User: What surface does this 67-residue minibinder cover on its target, an HTH rpiR-type domain-containing protein from Chloroflexota?

Target: MFLGDPSLTLPASSQAHAESRRPKEVSMFKERIAQHYARLGRNQKRIADFLTQEYREAAFMNGSAVSQRLDVDPATVTRLAQRLGYAGYPELLREIQELVKQELKAAYG

Starting binder: DDDDDDDDDEDREEALKLWRRDQQNDEELKRLGREFKTFEKLRKRAGPSPETRAIARALIERIDEHL

Structure prediction before any mutation:
Amino acid sequence: MFLGDPSLTLPASSQAHAESRRPKEVSMFKERIAQHYARLGRNQKRIADFLTQEYREAAFMNGSAVSQRLDVDPATVTRLAQRLGYAGYPELLREIQELVKQELKAAYG
Amino acid sequence: DDDDDDDDDEDREEALKLWRRDQQNDEELKRLGREFKTFEKLRKRAGPSPETRAIARALIERIDEHL
């Protein structure tokens, strides 16, 4: 018997589990975030959580808007993107925008 | 320790330079964001309608312009 909820169950797992069944090909930024998450710093984790959970809002926010929304240093936003393998936040943002565009096309297109 | 000192490269200025370069489409991006929010409210209220479909198509084209 596992001790407590955090370590034992997948059904009650609290990590965005409700939405984790997406295909691997279309949301690369979510995959990269998942891969690097344990090694992200505290504020980088806050940014990463926002980008994955509120990606429809984030798709229209430059680095300044993200830094203001989360009260983090703008440099941290850029460094997170670089940590994930992007040249900077604009490249990461383009991937988020592509996801939103694809969702719009699938739903309304 | 609030700003992720573990990952902090000493070249914070380089990161800020890239961040400043990112600012060039801020007003258009903000406008798109407001339009997207309005669209989402309409979609939730009215569902798929000629209006929401037309707005979605316009948003797709505007996002393509910014990519």

Reply: Binder helix 1 lies against the target's D73 to R79, helices 2 and 3 cover its F60 and the stretch from R94 to Y108, and an acidic tail reaches its R42. All structures and binding effects here are computed predictions, not measurements. Each trial edits the incumbent, the best binder so far.

User: Should I expect D7N/D22I/F39S/I60W to leave binding intact, or change it?

Reply: Change it, much for the worse, with no reliable pose predicted. The binder's F39 normally rests on target L104 and Y108, and its I60 on K101, L104 and K105. Serine may be too small and tryptophan too bulky, though neither is tested alone.

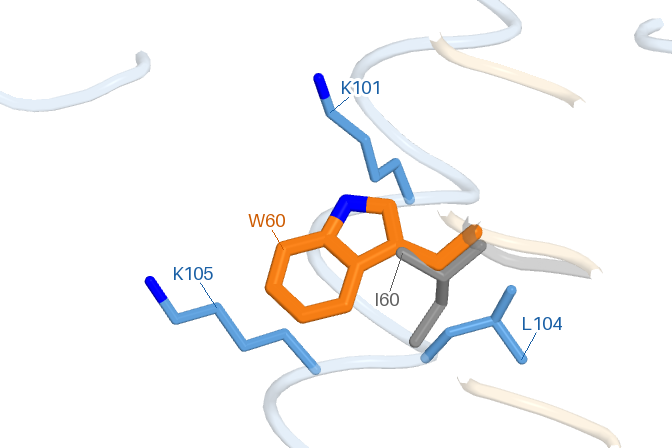
I60W is shown by target K101, L104 and K105, with the old side chain gray, the new one orange and target residues blue. Each close-up shows one of several predicted models, with close polar atoms joined by dashes; the text counts only contacts that most of the models share.

User: Does L18M/Q23S/D26N/F39Y outperform the incumbent?

Reply: No, they are predicted to perform alike, so the starting design stays. Binder S23 gains a backbone hydrogen bond to target N62, and N26 keeps its bond there. However, M18 only grazes target T78, and both Y39 and R43 lose target Y108. Gains and losses may cancel.

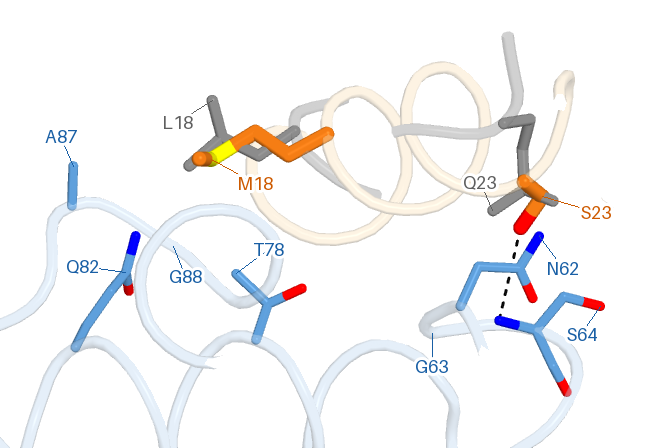
L18M and Q23S are shown with target N62, S64, T78 and Q82.

User: Would D22E/R43N be preferred for engaging the target?

Reply: No, neither design is predicted to bind better. Binder E22 still packs on target P90, and N43 hydrogen-bonds to target Y108 as arginine does. Binder D26 loses its bond to target N62 at no apparent cost.

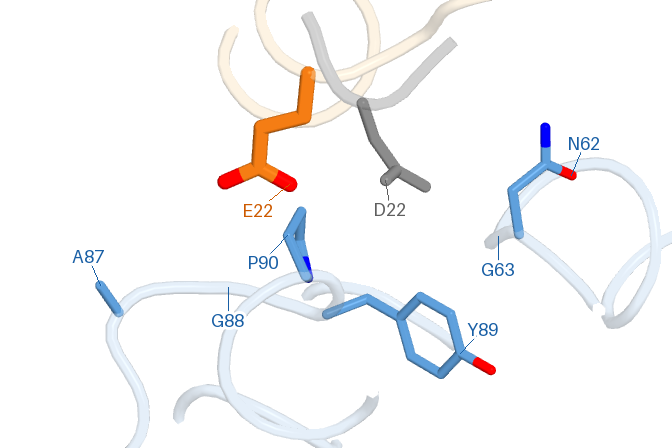
D22E is shown near target N62, Y89 and P90.

User: Tell me whether R12Y/E40N/R43E/I60F gains or loses affinity.

Reply: It loses predicted affinity. Binder Y12 replaces a salt bridge to target D73 with a hydrogen bond and packing, while F60 in the binder misses target L104, which isoleucine reaches. Either could contribute, as could binder L16 leaving target A75.

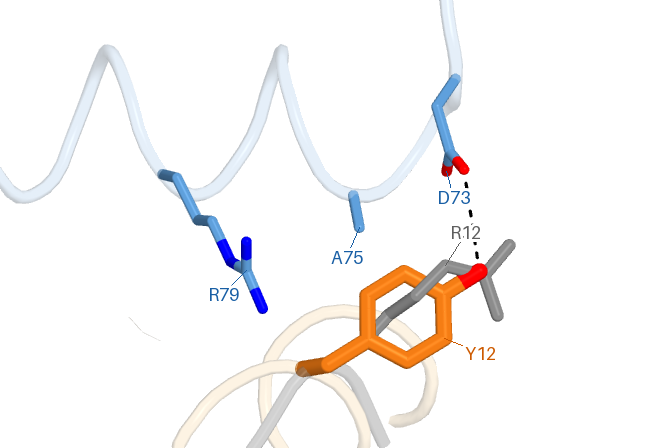
R12Y is shown with target D73, A75 and R79.

User: Is L29P/I63Q harmful or helpful to the complex?

Reply: Very harmful in the prediction, which finds no dependable pose. Binder L29 and I63 both pack on target F60. Proline probably disrupts helix 2, and glutamine is a polar substitute beside that greasy ring.

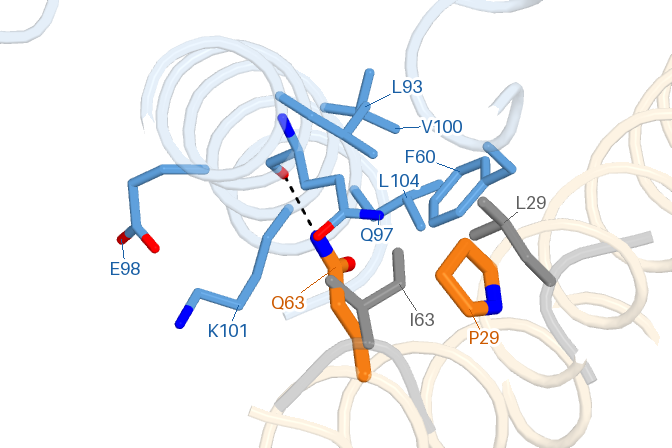
L29P and I63Q are shown around target F60, V100 and K101.

User: Does D3L/A15L/D26K reduce binding?

Reply: Yes, it reduces predicted binding. Binder L3 picks up target R39 and L40, but L15 and its neighbour L16 both lose target A75, and K26 meets target N62 without aspartate's hydrogen bond. Leucine at 15 may be too large for helix 1 to sit closely.

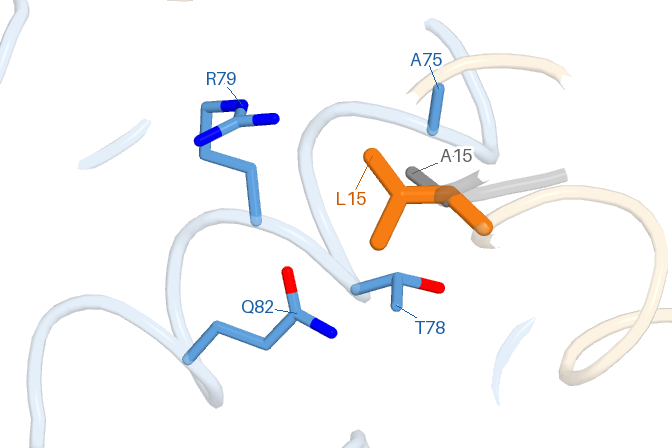
A15L is shown against target A75, T78 and R79.

User: Should I expect D2E/L18I/N25D/D64E to preserve binding, or change it?

Reply: Change it for the better, by prediction, making this the incumbent. The contacts do not explain why. Binder I18 keeps target T78, E64 keeps the salt bridge to target K101, D25 has no stable partner, and E2 actually gives up a salt bridge to target R42.

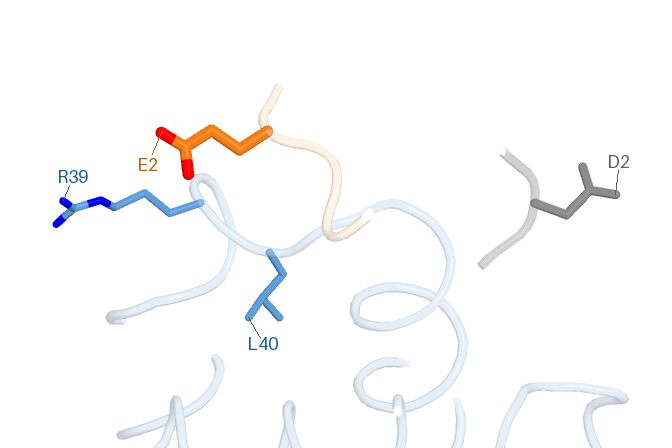
D2E is shown near target R39 and L40, with the old binder laid onto the new pose.

User: Does G33A/F36Y outperform the incumbent?

Reply: Yes, it is predicted to, and both edits carry forward. In binder helix 2, A33 packs on target F60, which glycine only brushes. Y36 retains phenylalanine's packing on target R56, F60, V100 and L104 and adds a hydrogen bond to R56. Alanine also favors a helix, so either edit could help.

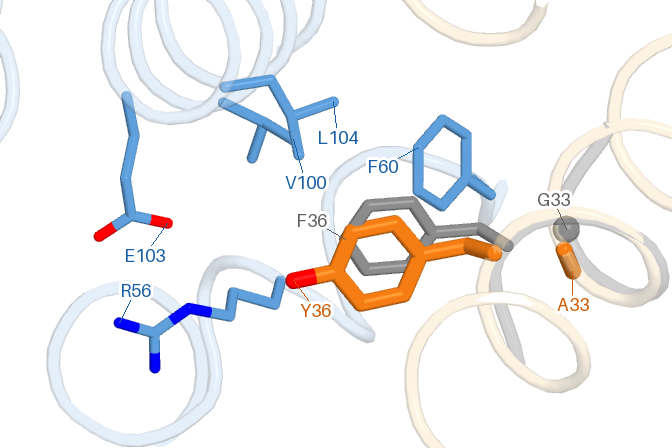
G33A and F36Y are shown with target R56, F60, V100 and L104.

User: Would E2K/F39M/E40R/I63R be preferred?

Reply: No, the incumbent is predicted to bind far better, and the variant has no trustworthy pose. Binder positions 2, 40 and 63 turn positive near target R42, R56 and K101, respectively, which may cause repulsion. The binder also loses its ring at 39 and its hydrophobic side chain at 63.

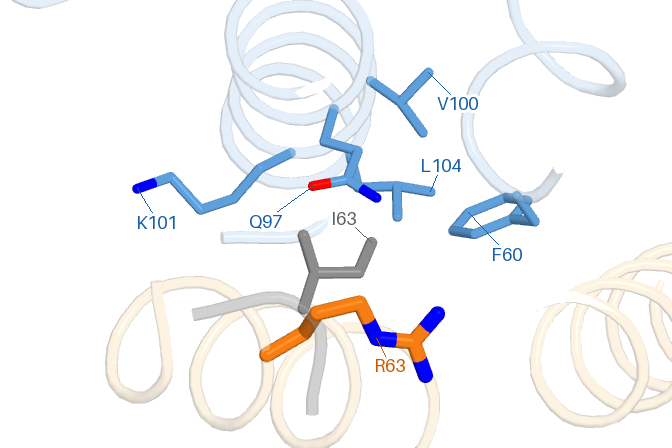
I63R is shown by target F60, V100 and K101, with the variant laid onto the earlier design's pose.

User: Does W19F/D26Q/E64D gain or lose affinity?

Reply: It loses affinity in the model, although the contacts do not show why. Binder F19 reaches target G63 and S64 as well as tryptophan's partner P74, Q26 gains a hydrogen bond to target N62, and D64 still pairs with target K101.

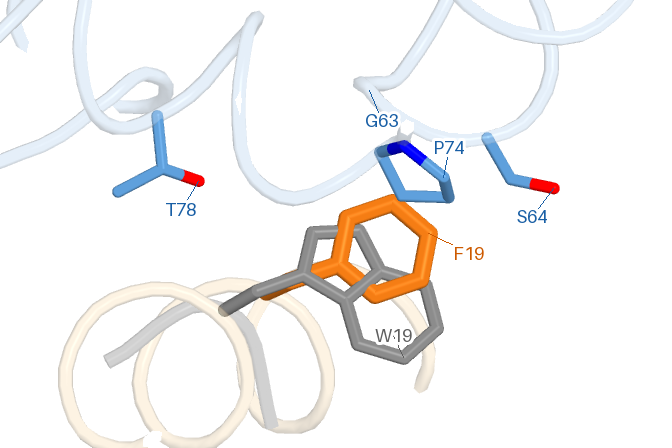
W19F is shown with target G63, S64 and P74.

User: Is D26Q/R53L harmful or helpful?

Reply: Harmful, as computed. Binder Q26 again bonds to target N62, and L53 packs on target Y108 as arginine does, so no lost contact accounts for it. D26Q is common to this setback and the previous one, making it a suspect without proving it responsible.

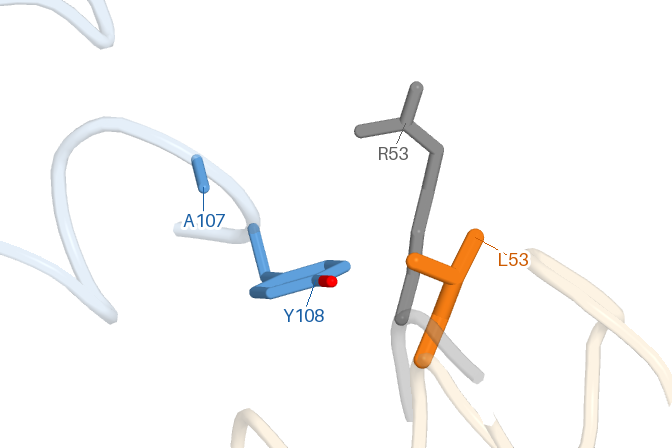
R53L is shown beside target A107 and Y108.

User: Does D4Q/Q24E/A56L/R57S reduce binding?

Reply: Yes, predicted binding falls. Binder Q4 and E24 lose light contacts, and S57 loses arginine's hydrogen bond to the backbone of target Y108. Binder L56 adds target L104, but T52 and R53 come off Y108, perhaps because the larger side chain pushes helix 3 away.

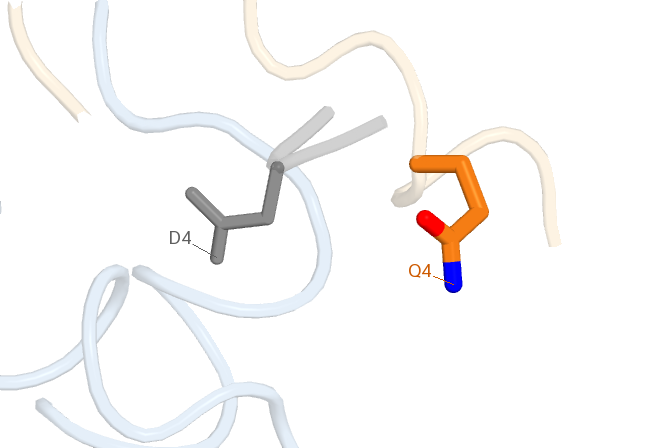
D4Q is shown with the old binder laid onto the new pose and no target residue close enough to draw.

User: Should I expect D11E/Q24I/I63F/L67H to leave binding intact?

Reply: No, the predicted change is much for the worse. Binder I24 packs on target N62, Y89 and P90, and F63 adds target Q97 and V100. Yet H67 loses leucine's hold on target R94, Q97, E98 and K101. The larger ring at 63 may displace the binder's end, or histidine may fit poorly.

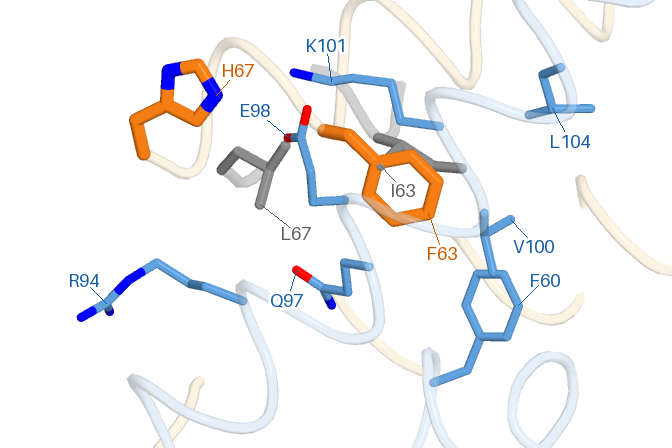
I63F and L67H are shown with target F60, R94, Q97 and K101.

User: Does E2A/A15V/L16F outperform the incumbent?

Reply: No, their predicted binding is similar, so the incumbent stays. Binder V15 keeps target A75, T78 and R79, suggesting room for valine. F16 loses target A75 and A2 loses a faint contact with target R42, apparently at little cost.

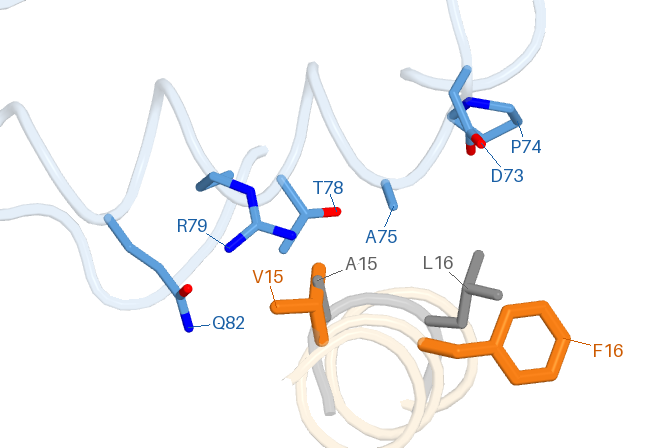
A15V and L16F are shown by target P74, A75, T78 and R79.

User: Would D6E/E64R be preferred?

Reply: No, the prediction favors neither design. Binder E6 loses a marginal contact with target R79, and R64 gives up the salt bridge to target K101. That bridge therefore seems dispensable here.

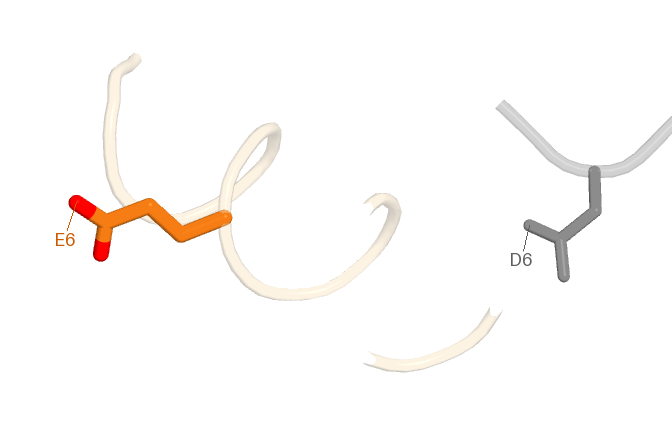
D6E is shown with the old binder laid onto the new pose and no target residue near enough to draw.

User: Tell me whether D3E/D6E/W19F gains or loses affinity.

Reply: It gains predicted affinity and becomes the incumbent. Binder E3 grazes target G41, E6 has no lasting partner, and F19 extends from target P74 to G63 and S64. The smaller ring may fit better, but it makes the same contacts in the weaker W19F/D26Q/E64D, so the accompanying edits seem to matter.

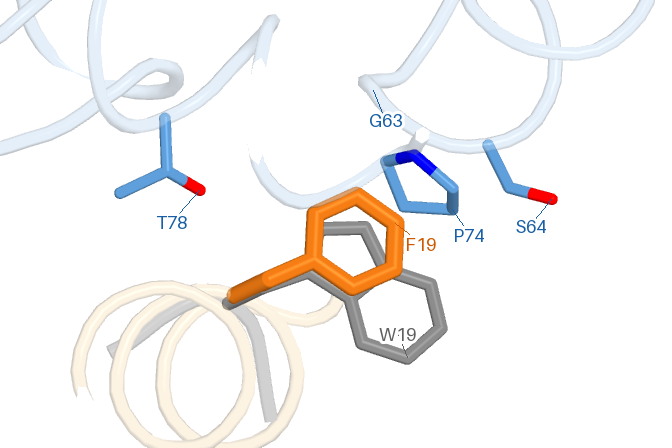
W19F is shown against target G63, S64 and P74.

User: Is D5F/D7S/D22N/F39N harmful or helpful?

Reply: Very harmful, by prediction. Binder F5 loses aspartate's packing and its hydrogen bonds to target Q44 and R79, S7 loses a salt bridge to R79, and N39 leaves target L104 and Y108. Binder N22 keeps target P90. Both the tail and helix 2 appear to lose anchors.

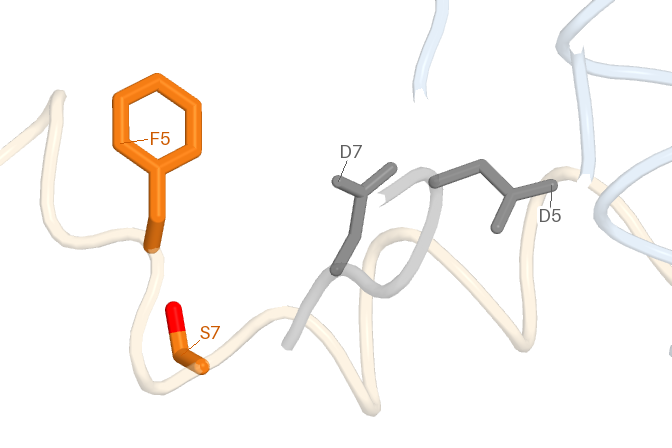
D5F and D7S are shown with the old binder laid onto the new pose and no target residue within drawing range.

User: Which design is best overall?

Reply: The one carrying D2E/D3E/D6E/L18I/W19F/N25D/G33A/F36Y/D64E, which is predicted to bind far better than the start, with a confidently modelled interface.

Final binder: DEEDDEDDDEDREEALKIFRRDQQDDEELKRLAREYKTFEKLRKRAGPSPETRAIARALIERIEEHL

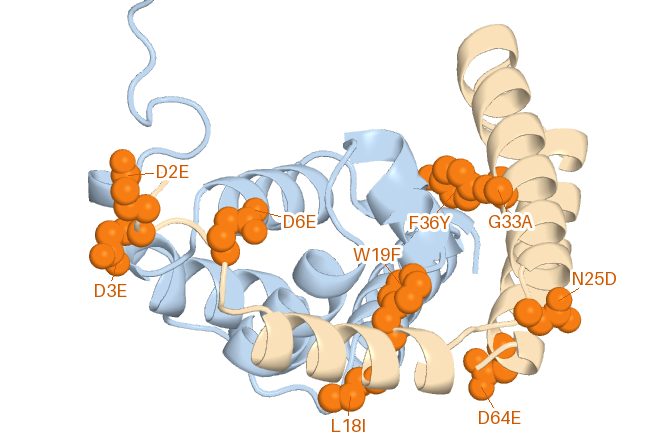
The final complex shows the target in pale blue, the binder in pale orange and side chains differing from the start as orange spheres.

User: What does this target want from a binder?

Reply: The predictions favor hydrophobic cover for target F60, supplied by binder L29, L32, A33, Y36 and I63, although Y36's hydrogen bond is absent from the final model. They also favor an aromatic at binder 39 and isoleucine at 60 against target L104, and leucine at 67 against target R94 to K101.

On binder helix 1, they favor R12 opposite target D73, a small side chain at 15, I18 on target T78 and F19 on target P74. An acidic tail complements target R42 and R79.

The changes to avoid are those found in weaker predicted binders: removing the ring at binder 39, replacing I63, enlarging 56 or 60, putting proline at 29, placing lysine or glutamine at 26, and removing the acids at 5 and 7. All come with other edits, so each warning is an inference.